The target was an excisionase family DNA-binding protein from Bosea, or possibly one domain of it: MSVKPKTSSANDGRLAYSPEEAARITGVSRAFLYLEMQRGKLTSIKIGRRRLIRRSDLLAWVGEADHAA

The starting binder was a nanobody, numbered here sequentially along its chain: QVQLQESGGGLVQAGGSLTLSCAVSGLTFSTSTLGWFRQAPGKEREFVAAIAPDPRYTYYTDSVKGRFTISRDNAKNTVFLQMNSLKPEDTAVYYCAAVRILLVSEVHEAERYRYWGQGTQVTVSS

In silico complex, binder last:
Amino acid sequence: MSVKPKTSSANDGRLAYSPEEAARITGVSRAFLYLEMQRGKLTSIKIGRRRLIRRSDLLAWVGEADHAA
Amino acid sequence: QVQLQESGGGLVQAGGSLTLSCAVSGLTFSTSTLGWFRQAPGKEREFVAAIAPDPRYTYYTDSVKGRFTISRDNAKNTVFLQMNSLKPEDTAVYYCAAVRILLVSEVHEAERYRYWGQGTQVTVSS
């Protein structure tokens, strides 16, 4: 049906997200997201005073969710 | 093994209501995205509704907004689709689908869902 190919699923042009943004775009609670960062399962970085999650790290975390067994 | 089992389909007159249920086993339900898709005869499967692990995040195709409500019960590993004000164009086989945590921008993409139920028929007569 569509006449143009998808360029990238889930790509909103952002390279990094705040924790609040990351929780919203993955549909998890903020509390769960912070717990995953504390556990070292979700990589984050600090730039100045802000804690950010790189898009690549967020996508890797989403892909690893089934490995938490 | 992951299993999804739909129930609640049937024949209903236009303007009526049905509740679909989908019981999910074999995966971590509380951190999964759940979706409902439907396929009418001769048409492609289309997105209906999805609910994220945080149940405040729900998504609907435009044609069902205000009429359908998706919900989940994590204690029972069950996702529901309440369908009100049914119209003949809602006639389709309804499929439950599941995937681990998903970007919300992708909830409408059937290819992103790994696990699927067998489908339940909903027929809305005029």

The site included two helical stretches of the target, around Ile25 and Trp61, and the loop residues Gly27 and Val28. The nanobody's CDR2 lay against this loop, while CDR3 reached both helices. All structures and binding effects described here were inferred by computation, and none was observed experimentally. Each variant was built on, and compared with, the working design, the best obtained up to that point.

Leu103Arg, in CDR3, was disfavored by the calculation. The leucine had rested against target Ile25 and Leu59, whereas the arginine variant could not be placed reliably. A charged group was probably ill suited to this nonpolar patch.

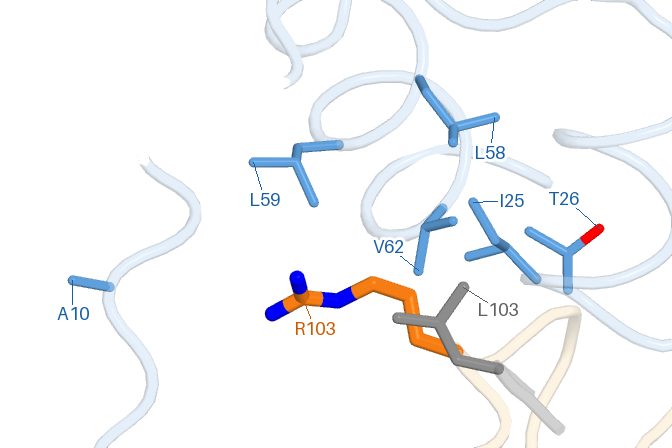
Leu103Arg near target Ile25 and Leu59, with the old side chain gray, the new one orange and target residues blue. Dashes in these pictures mark polar contacts in a single prediction; a bond that most other predictions lack is treated as absent in the text.

Ile101Tyr, also in CDR3, was predicted to diminish binding. Isoleucine had fitted against target Thr26, Val28 and Trp61, and with tyrosine no dependable binding mode emerged. The rigid ring and its hydroxyl may have been hard to accommodate there.

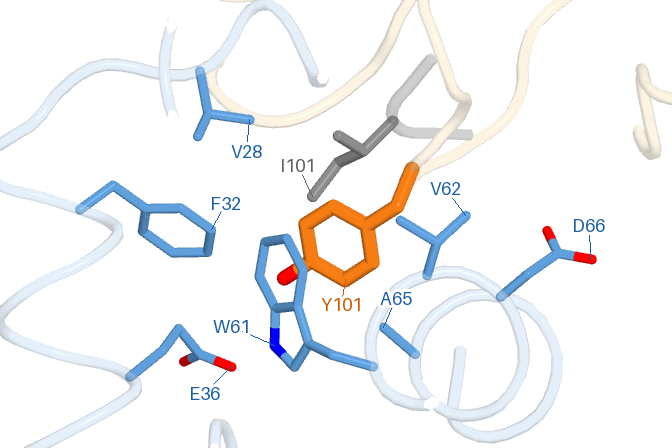
Ile101Tyr near target Val28, Trp61 and Val62.

Glu109Arg, a charge reversal in CDR3, was favored and became the working design. The glutamate had only grazed target Lys6, and the arginine made no lasting contact, although the nanobody shifted on the target. Local contacts did not explain the gain.

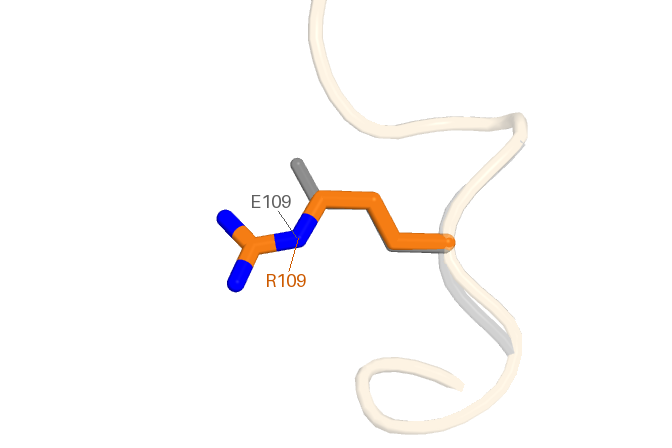
Glu109Arg, with the old binder overlaid on the new pose and no target residue near enough to draw.

For Pro53Tyr, in CDR2, the calculation indicated a large loss of binding. Proline had sat against target Val28, and the variant had no well-defined pose. Tyrosine may have crowded the target loop or removed a useful constraint on the CDR2 backbone.

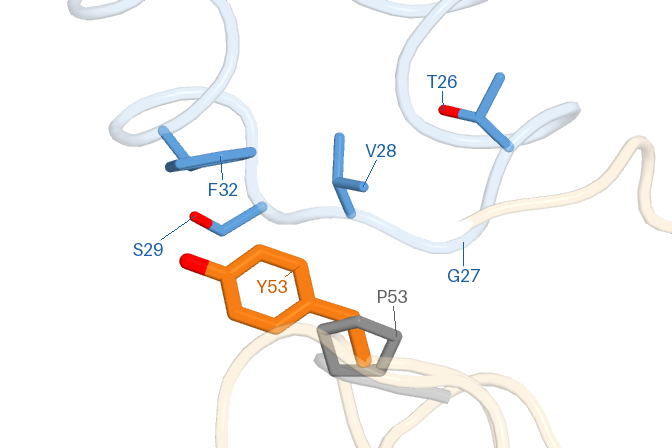
Pro53Tyr beside target Gly27, Val28 and Phe32.

Tyr57Lys, in the same CDR, was disfavored. The tyrosine had covered target Arg24 and Gly27, but lysine merely brushed these and Ala23, and a new contact between binder Leu103 and target Ile25 did not compensate. Glycine leaves its backbone exposed, a surface that probably suited a flat ring better.

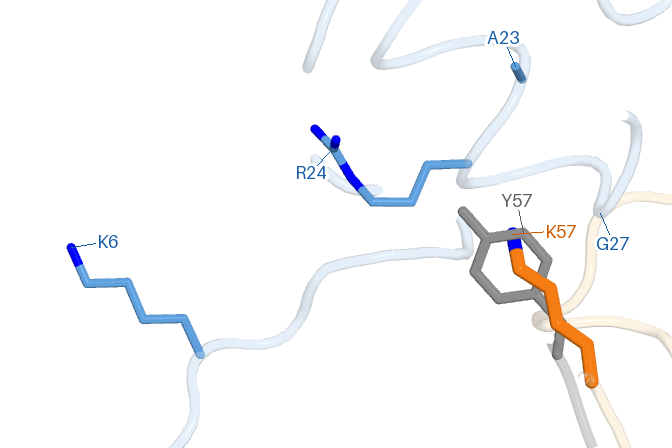
Tyr57Lys near target Ala23, Arg24 and Gly27.

Tyr57Ile lowered predicted binding as well. Isoleucine lost target Arg24 and scarcely reached Gly27, although the shifted pose brought binder Pro53 against target Gly27 and binder Ile101 against target Val62. Hydrophobicity alone apparently could not replace the ring.

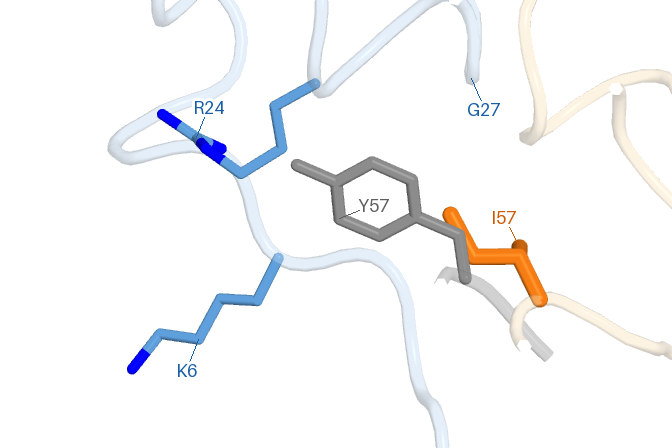
Tyr57Ile near target Arg24 and Gly27.

Arg114Lys, in CDR3, left predicted binding about the same and was not retained. Arginine had hydrogen-bonded to target His67 and the backbone of Asp66, whereas lysine only skimmed that region. These bonds near the target's C-terminus seemed to contribute little.

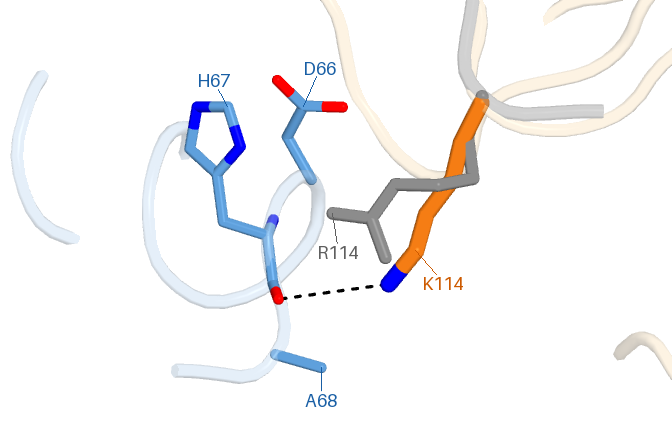
Arg114Lys beside target Asp66, His67 and Ala68.

The CDR3 pair Leu103Asp/Ser105Gly was disfavored by the calculation. As the pose shifted, position 103 exchanged target Leu59 for hydrogen bonds to Ser9 and the backbone of Ala10. Binder Gly105 bonded through its backbone to target Thr7, where serine had only grazed Ala10. The new polar contacts perhaps failed to repay the lost nonpolar one, though the two mutations could not be separated.

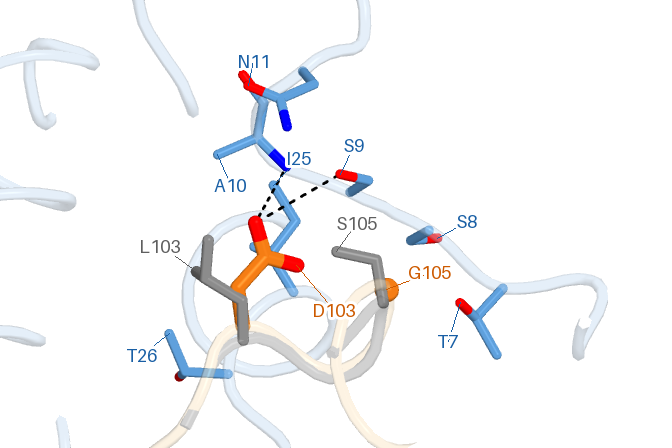
Leu103Asp/Ser105Gly near target Thr7, Ser9 and Ala10.

Tyr59Lys, in CDR2, made no appreciable difference to the prediction and was set aside. The pose moved, but neither side chain held a steady contact with the target, consistent with a peripheral position.

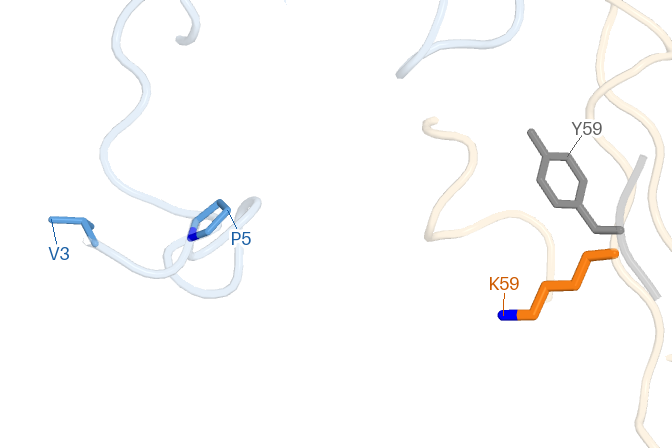
Tyr59Lys near target Val3 and Pro5.

Tyr57Val/Ser105Glu was predicted to weaken binding. Valine kept neither of tyrosine's contacts, and binder Ile101 lost target Ala65, although the glutamate settled more closely against target Ala10 than serine had. The earlier results at position 57 made the missing ring a plausible cause, but it was not isolated here.

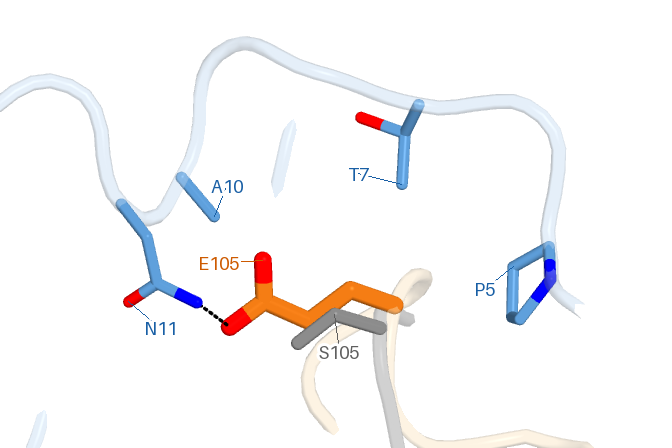
Ser105Glu near target Thr7 and Ala10.

Tyr57Gln, too, was disfavored. Glutamine made only glancing contact with target Arg24 and Gly27, and additional contacts from binder Pro53, Arg100 and His108 did not offset this. Charged, aliphatic and neutral polar replacements had thus all fallen short of tyrosine.

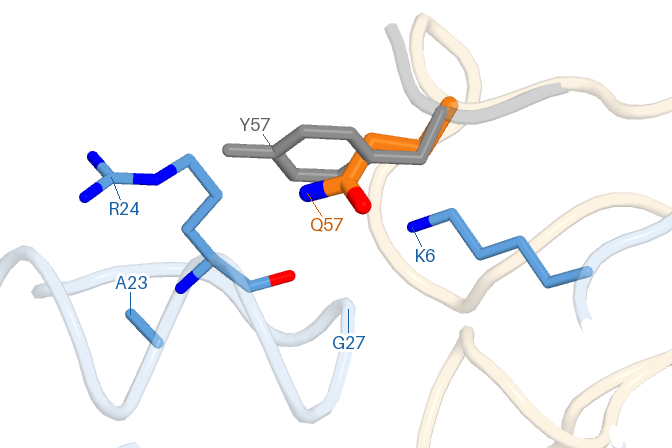
Tyr57Gln near target Arg24 and Gly27.

With Asp54Met, in CDR2, predicted binding was essentially unchanged, and the working design stood. The backbone hydrogen bond to target Gly27 survived, and side-chain contact spread from target Val28 to Gly27 and Ser29. A shift in pose traded contacts elsewhere, adding some for binder Ile101 and Leu103 while parting binder Tyr57 from target Arg24 and binder Ile101 from target Ala65.

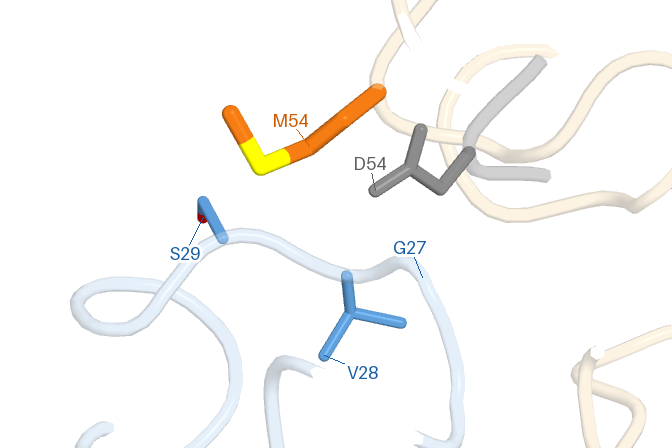
Asp54Met beside target Gly27, Val28 and Ser29.

The calculation disfavored Leu103Thr. Threonine touched target Ile25 and Val62 instead of Leu59, and binder Val104 lost target Thr26. A short, partly polar side chain probably filled the space between the helices less well.

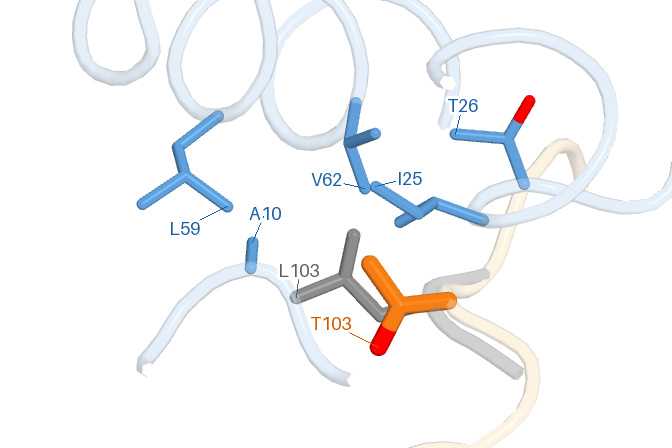
Leu103Thr among target Ile25, Leu59 and Val62.

Leu102Gln/Arg114Ser, both in CDR3, was neutral in the calculation and was not kept. Either residue at 102 only brushed target Ile25, Thr26 and Val62, while serine gave up all of the arginine's contacts. In the shifted pose, binder Ile101 lost target Ala65, but hydrogen bonds formed from binder Thr28 to target Asp66 and from binder Arg100 to the backbone of target Trp61 and Glu64. Gains and losses may have balanced.

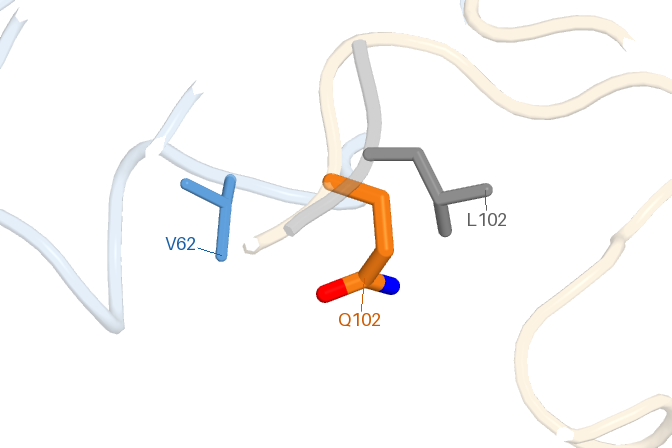
Leu102Gln near target Val62.

Val104Leu, in CDR3, was predicted to boost binding and joined Glu109Arg in the working design. Leucine preserved the backbone hydrogen bond to target Ile25 and the contacts with Ile25 and Thr26, and also reached Gly27. Binder Pro53 and Ile101 gained contacts with target Gly27 and Val62, respectively. The longer side chain seemed to fit the end of the helix more fully.

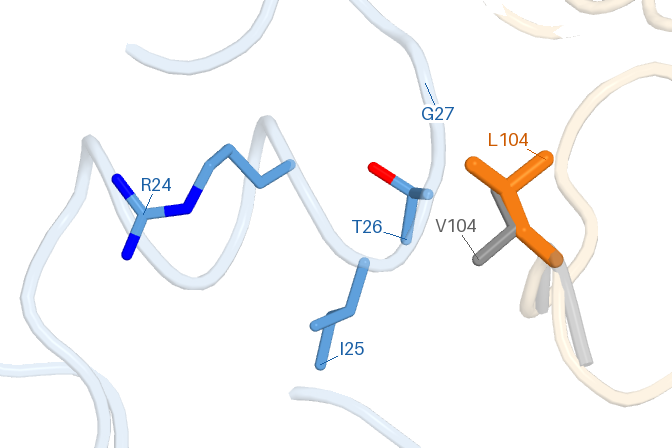
Val104Leu beside target Ile25, Thr26 and Gly27.

Asp54Glu had little effect on the prediction and was not adopted. Glutamate added contacts along target Gly27 to Ser29, and binder His108 met target Val3. As with methionine, the backbone bond to target Gly27 persisted, suggesting that it mattered more than the side chain.

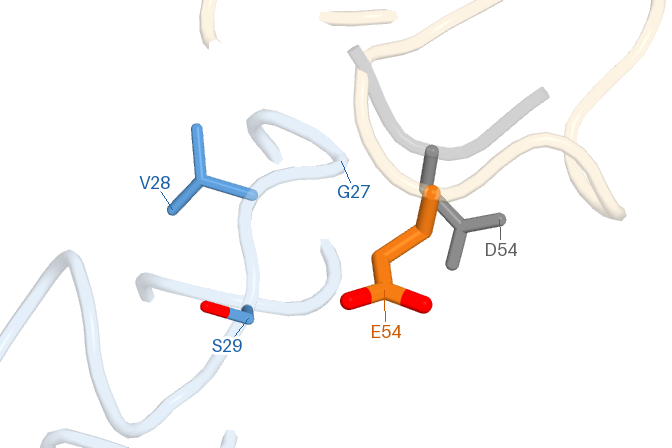
Asp54Glu beside target Gly27, Val28 and Ser29.

Ile101Leu/Leu103Phe was favored by the calculation and carried forward. Position 101 gave up target Thr26 and Phe32 but kept Trp61, Val62 and Ala65. Phenylalanine retained leucine's contacts with target Ile25 and Leu59 and added Ala10, Thr26, Leu58 and Val62. A larger nonpolar surface bridging the helices offered a plausible explanation, although neither mutation was tested alone.

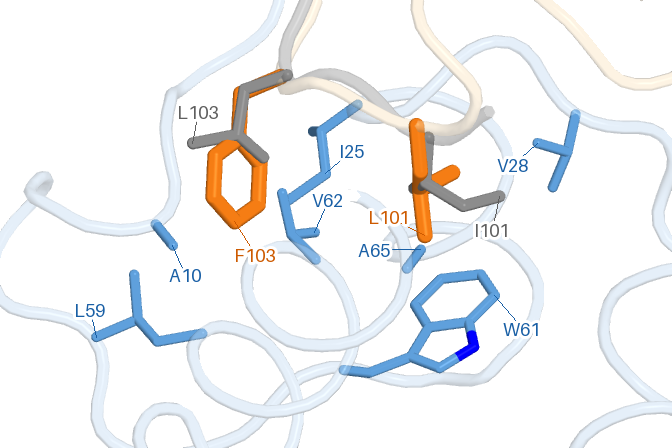
Ile101Leu/Leu103Phe among target Ile25, Leu59, Trp61 and Val62.

The best design overall carried Ile101Leu/Leu103Phe/Val104Leu/Glu109Arg, had a confidently modelled interface and was predicted to bind far better than the starting nanobody: QVQLQESGGGLVQAGGSLTLSCAVSGLTFSTSTLGWFRQAPGKEREFVAAIAPDPRYTYYTDSVKGRFTISRDNAKNTVFLQMNSLKPEDTAVYYCAAVRLLFLSEVHRAERYRYWGQGTQVTVSS

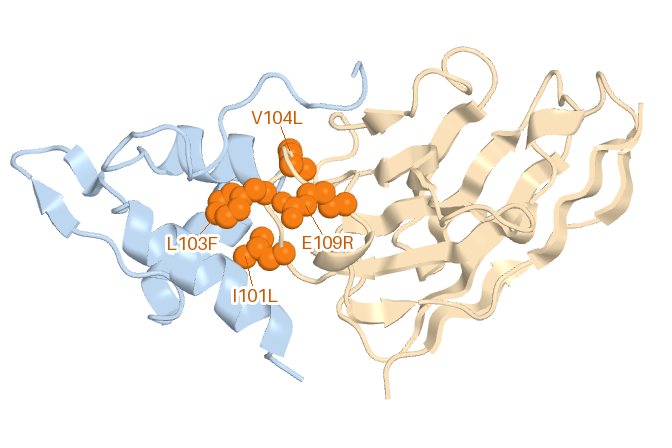
The final complex, with the target pale blue, the binder pale orange and the side chains that differ from the start as orange spheres.

Against this target, the predictions favored a nonpolar CDR3 core: an aliphatic residue at 101 facing target Trp61 and Val62, a large hydrophobic one at 103 spanning target Ile25 and Leu59, and leucine at 104 with its backbone bonded to target Ile25. In CDR2 they favored Pro53 and the ring of Tyr57 over the target's Gly27 loop, alongside a backbone hydrogen bond from position 54. Arginine was preferred to glutamate at 109 for reasons that remained unclear, and binder positions 54, 59, 102 and 114 tolerated the changes tried. The calculations argued against charged or small polar residues at 103, tyrosine at 53 or 101, and the nonaromatic replacements tested at 57, even where new contacts formed elsewhere.